# Shaping a minibinder against an EspG family protein

The target is an EspG family protein from Actinomycetes, or possibly one domain of it: MRLENTTSWRASWGSEHQIDLALYLRDVLALSVDDDQVLPPVEPAVPVHIPPAINRAEVQAQWSGWWTDLLTFLRGRGESSPRAPRTRLRRPQPGDGSAIDLAVQHFAPAALRHFAAARGSGLRDGAPLSAPGFYRRHILAGDRLGQLVRETEVHLGRRAHPFRLSVIEISVAGRIWTRTAEDQILVSSRFAEDPPALEAAMRTVIRELA

The starting binder has 64 residues: MKVFIFKDGEDSVYKVKLTNKNGLRKIFWERIPASEAGKVEIDLDVDEEDYSEEDLKVTEVDVR

The site combines a target strand, Ser8 to Gly14, with neighbouring helices and loops. At the start, the binder's third strand pairs with that strand through backbone hydrogen bonds, and an acidic binder loop lies near target Arg91. All structures and outcomes here are computed, with no experimental confirmation. Each design mutates the best binder so far and is compared with it.

## The flanks of the paired strands

The first design puts alanine in place of Val16 and proline in place of Glu49. Val16, on the second strand, rests against target Gly142, while Glu49, in the acidic loop, forms a salt bridge with target Arg91. Predicted affinity after these mutations is greatly reduced, and the binder cannot be placed reliably. Lost packing, lost charge or a loop constrained by proline could each be responsible. Neither mutation is kept.

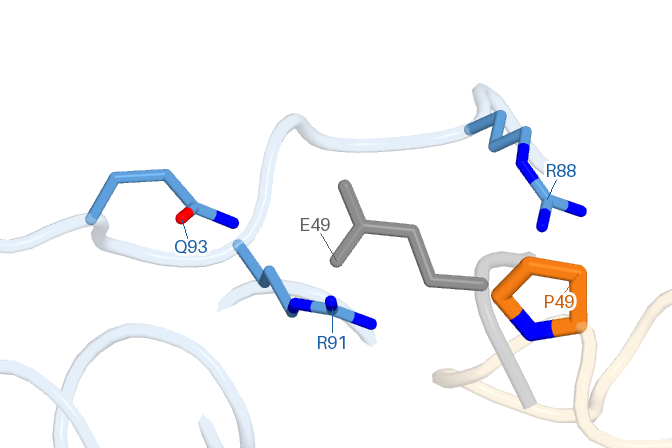
Proline in place of binder Glu49, with the old side chain gray, the new one orange, and target Arg88, Arg91 and Gln93 blue. Throughout, dashed lines are the polar contacts of just the one model drawn; some don't hold up in repeat predictions, and the text doesn't count them.

The next design has phenylalanine in place of Arg64, which ends the fourth strand and has no lasting contact with the target. Upon this mutation, the complex is predicted to form more readily. The new ring finds no consistent partner either, so the contacts do not explain the gain. Phe64 is carried forward.

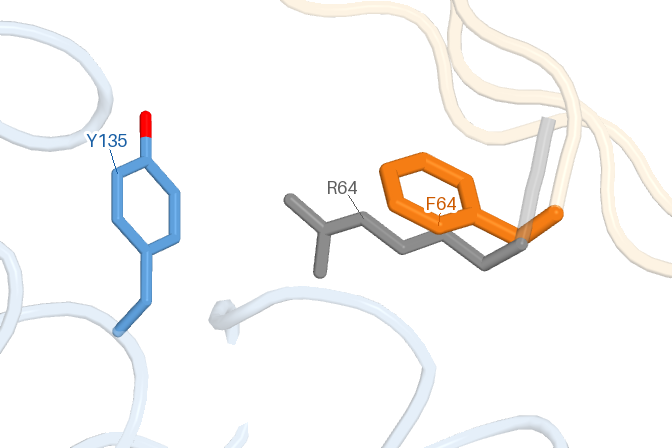
Phenylalanine in place of binder Arg64, shown with target Tyr135.

On the third strand, asparagine goes in place of Leu24 and phenylalanine in place of Arg25. The leucine lies against target Ser15 and His17, and the arginine grazes target Trp13, Gly14, Ser15 and Asp125. If both mutations are introduced, predicted binding stays about the same. Asn24 only brushes the leucine's partners, whereas Phe25 settles against target Leu129 and Phe134. A loss at one position may offset a gain at the other, and the pair is set aside.

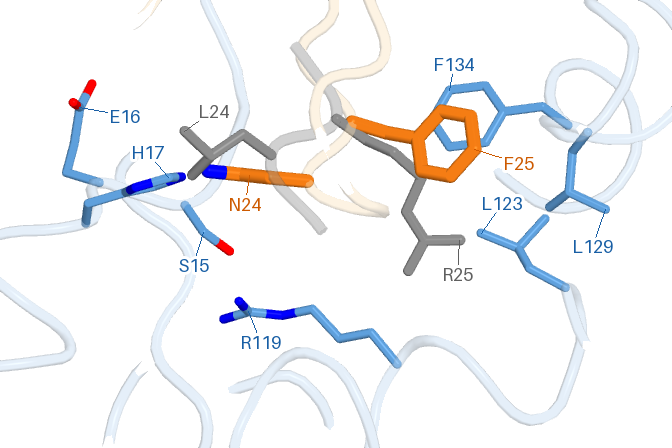
Asparagine and phenylalanine in place of binder Leu24 and Arg25, with target residues including Ser15, His17, Leu129 and Phe134.

Farther along the strand comes threonine in place of Glu30, which leans on target Arg10. Under this mutation, the modelled interface becomes stronger. Thr30 meets target Leu3, and the binder shifts: its Val13 reaches target Trp9, and its Lys15 hydrogen-bonds to the backbone of target Leu140 and Gly142, while its Phe6 and Asp8 lose packing. Threonine's branched side chain favors strand geometry, which may help the pairing. Thr30 joins Phe64 in the best design so far.

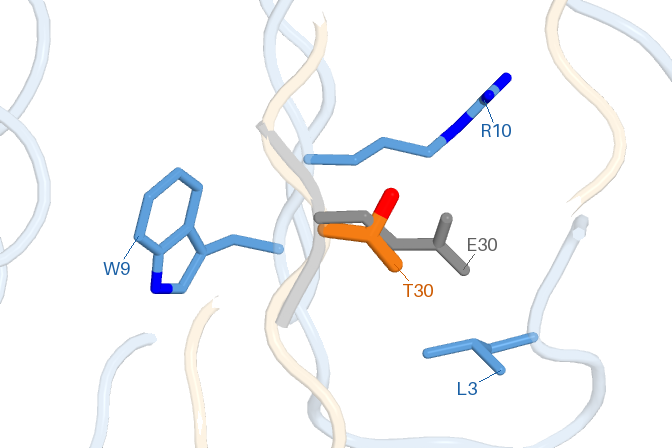
Threonine in place of binder Glu30, with target Leu3, Trp9 and Arg10.

## Along the binder's third strand

One design combines leucine in place of Trp29 with tryptophan in place of Asp43. Trp29 sits among target Trp9, Ala11, Ser12, Trp13, Leu140 and Leu145, and its backbone pairs with that alanine. Binder Asp43, in a loop, has no regular partner. Predicted affinity after the two mutations falls sharply, and no dependable binding position emerges. Leucine is probably too small to fill the indole ring's space, although this design cannot separate the two changes. Both are dropped.

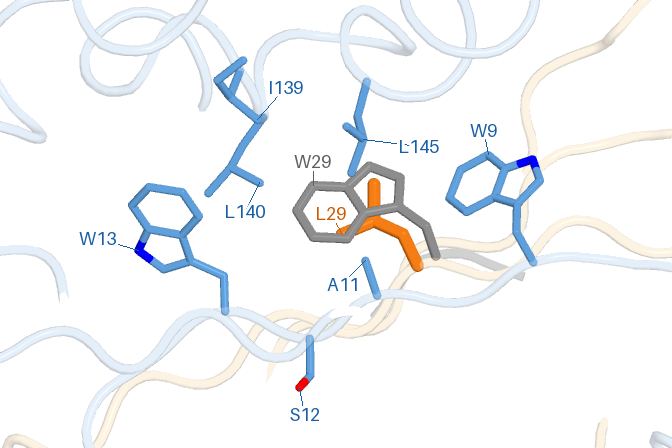
Leucine in place of binder Trp29, with target residues including Trp9, Trp13, Leu140 and Leu145.

Leucine in place of Trp29 is then paired with glutamine in place of Glu49. The tryptophan has the same neighbours as before, while the glutamate by now makes no sustained target contact. Upon these mutations, the complex is expected to form far less readily. Its arrangement is again uncertain, and the pair is discarded. As the change common to both designs, the loss of Trp29 is the likelier cause.

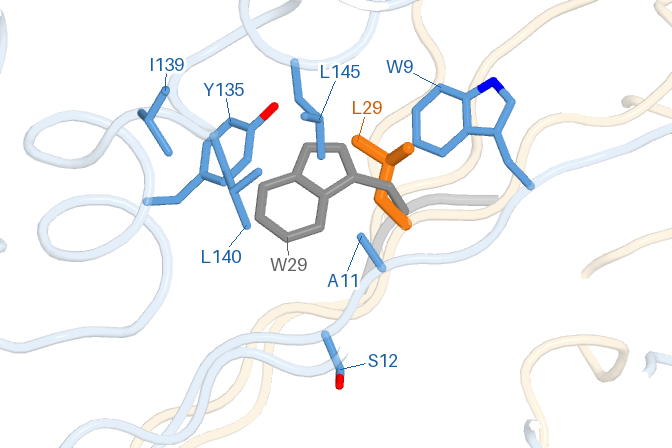
Leucine in place of binder Trp29, with target residues including Trp9, Ala11, Tyr135 and Leu140.

Next come lysine in place of Arg25 and asparagine in place of Ser52. Arg25 here lightly touches target Trp13, Gly14, Ser15 and Tyr135, and the binder's loop residue Ser52 has no stable contact. If these mutations are introduced, the prediction is impaired binding. Lys25 rests on target Phe134, and binder Glu41 gains a salt bridge to target Arg2, so the new contacts offer no clear reason for the decline. The best design so far stands.

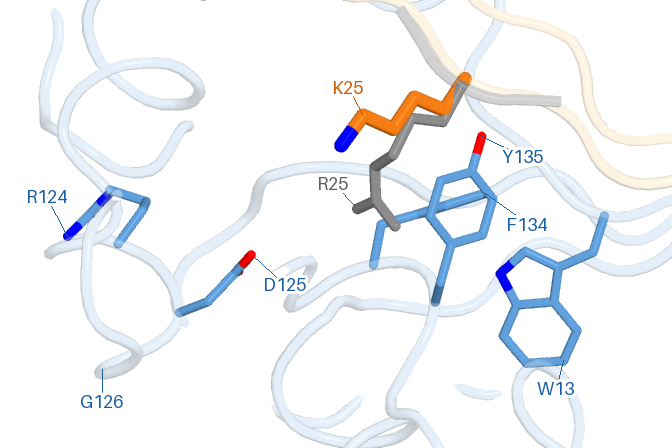
Lysine in place of binder Arg25, with target residues including Trp13, Asp125, Phe134 and Tyr135.

Another design places isoleucine at the other end of the strand, in place of Arg31. This arginine hydrogen-bonds with target Thr7, Ser8 and Trp9 and lies against the tryptophan, but it is also near the like charge of target Arg159. Under the mutation, the computed interface becomes weaker. Ile31 keeps the backbone pairing with target Trp9 and packs along all three residues, but the other hydrogen bonds disappear. Elsewhere, binder Asp62 bridges to target Arg150 while approaching the negative target Asp143. Arginine's polar contacts seem to be worth more than relief from repulsion, and Arg31 stays.

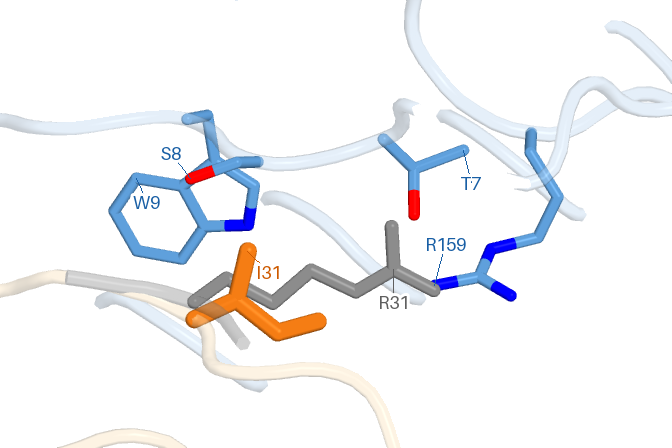
Isoleucine in place of binder Arg31, with target Thr7, Ser8, Trp9 and Arg159.

The following design has phenylalanine in place of Ile27 and aspartate in place of Phe64. Ile27 pairs with the backbone of target Trp13 and touches target Leu140, while binder Phe64 now lies on target Gly142 and Asp143. Predicted affinity after these mutations is reduced. Phe27 preserves both contacts, but Asp64 only skims target Gln147 and Arg150, and binder Asp47 gains contact with target Arg91. Lost packing at position 64 is a plausible cause, though the bulkier residue at 27 may contribute. Neither is retained.

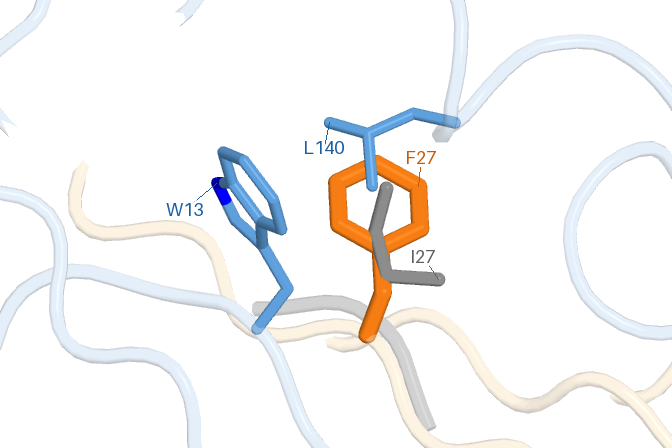
Phenylalanine in place of binder Ile27, with target Trp13 and Leu140.

Methionine in place of Trp29 changes only the residue lodged between the target strand and target Leu140 and Leu145. Upon this mutation, the complex is predicted to form much less readily, with no reliable placement of the binder. This time the effect belongs to position 29 alone. Together with the leucine designs, it suggests that hydrophobicity is insufficient and that the pocket needs a broad, rigid ring. Trp29 remains.

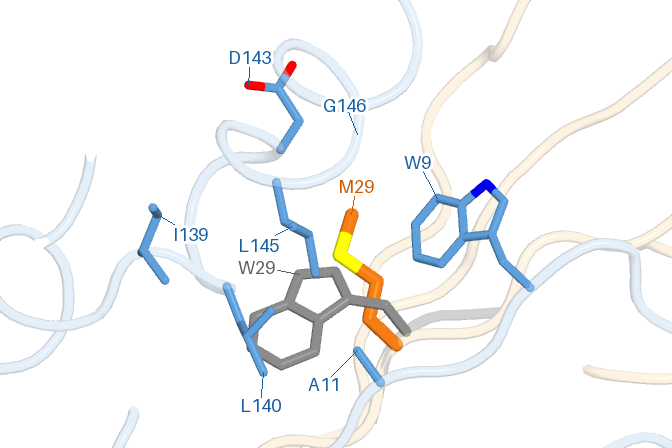
Methionine in place of binder Trp29, with target residues including Trp9, Ala11, Leu140 and Leu145.

## The periphery and the target's helices

On the second strand, isoleucine goes in place of Tyr14 and glutamate in place of Thr19. Neither original residue consistently touches the target at this stage. If both mutations are introduced, predicted binding improves. The replacements make no lasting contacts either, so the interface gives no explanation, and neither can be credited alone. Both enter the best design so far.

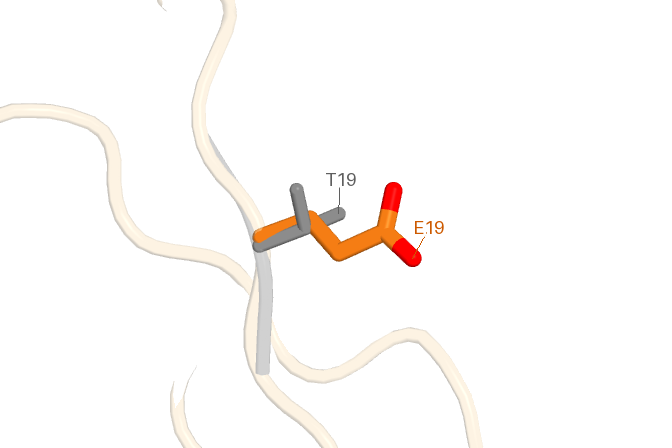
Glutamate in place of binder Thr19, with no target residue near enough to show.

Two loop positions without regular target partners change next, with leucine in place of both Ala37 and Ile42. Under these mutations, the interface is predicted to become stronger. Leu37 still has no partner, and Leu42 just grazes target Met1, but the binder moves. Its Phe6 returns to target Gly142 and Asp143 as its Phe64 leaves them. Binder Asp8 regains target Arg150, and binder Asp43 loses a hydrogen bond to target Arg10. The benefit may come from this repositioning, and both leucines are kept.

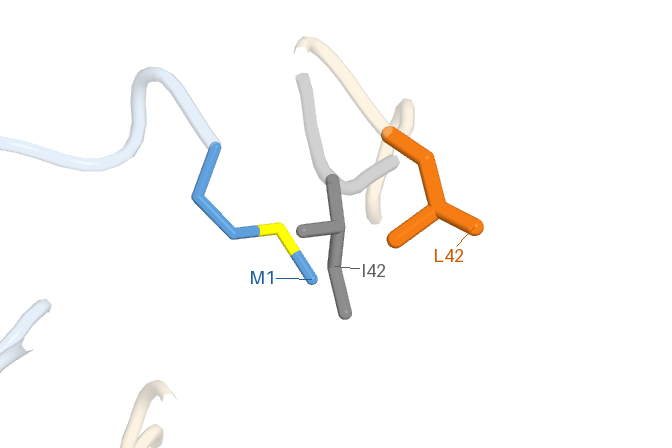
Leucine in place of binder Ile42, with target Met1.

Also in the loops, a design puts leucine in place of Lys21 and glutamine in place of Leu44. The lysine brushes target Ser121 and Gly122, whereas binder Leu44 has no persistent contact. Computed affinity after the pair of mutations is lower. Neither new residue engages the target, and the binder shifts. Its Asp8 and Ser12 take over target Arg159 from its Asp11, and its Phe4 meets target Tyr135. However, binder Val13 leaves target Trp9, and binder Lys15 loses its bond to target Leu140. The exchange appears unfavorable, and the mutations are dropped.

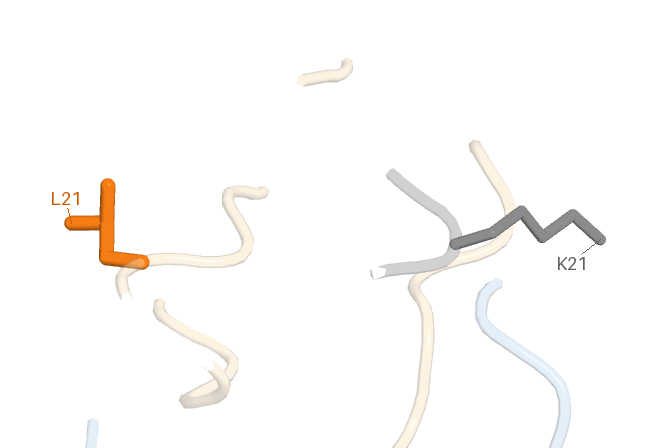
Leucine in place of binder Lys21, with the old binder overlaid on the new pose and no target residue near enough to show.

Valine in place of Leu44 alters the same loop position, which still lacks a target partner. Upon this mutation, the complex is expected to form about as readily as before. Valine makes no stable contact either, consistent with a conservative change outside the interface. Leu44 is retained.

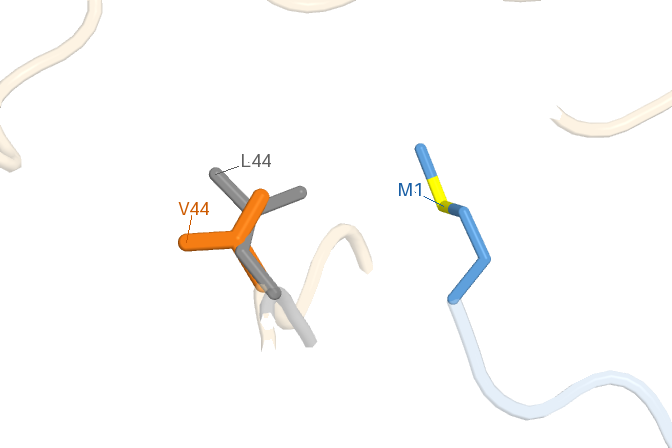
Valine in place of binder Leu44, with target Met1.

Lysine in place of Arg25 now appears by itself. In the best design so far, Arg25 pairs with the backbone of target Ser15 and lies against target Ala131, Phe134 and Tyr135. If lysine is introduced, predicted binding is severely impaired. Lys25 only skims target Trp13, Gly14 and Ser15, and binder Phe6 and Asp8 lose their packing, although new contacts form with target Arg88 and Arg119. Both lysine designs fare worse, while the one with phenylalanine holds level, so a large, flat end group may matter more here than positive charge. The mutation is not kept.

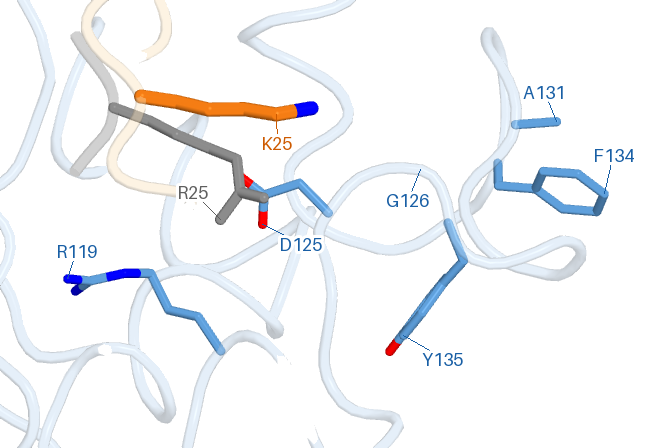
Lysine in place of binder Arg25, with target residues including Arg119, Ala131, Phe134 and Tyr135.

## The interface as a whole

The best design overall carries Ile14, Glu19, Thr30, Leu37, Leu42 and Phe64, and its predicted binding is far better than that of the start: MKVFIFKDGEDSVIKVKLENKNGLRKIFWTRIPASELGKVELDLDVDEEDYSEEDLKVTEVDVF

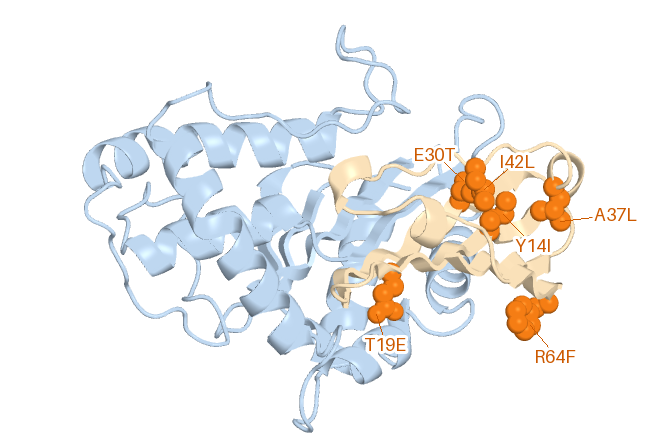
The final complex, with the target pale blue, the binder pale orange and the side chains that differ from the start as orange spheres.

The predictions favor a binder strand that pairs with the target backbone from Ser8 to Ser15, using binder positions 25, 27, 29 and 31. They favor tryptophan at 29 for the hydrophobic pocket, arginine at 25 against the target helix, and arginine at 31, which in the final model also forms a salt bridge with target Glu153. Hydrophobic isoleucine fits at 27, though it is never varied alone, and threonine is preferred to glutamate at 30.

Around this core, the favored model sets binder Phe6 against target Gly142 and Asp143, and acidic side chains opposite target Arg77, Arg91, Arg150 and Arg159. Positions with little direct contact can also help, perhaps by altering how the binder sits. The changes to avoid, on these predictions, are a smaller nonaromatic residue at 29, lysine at 25 and isoleucine at 31.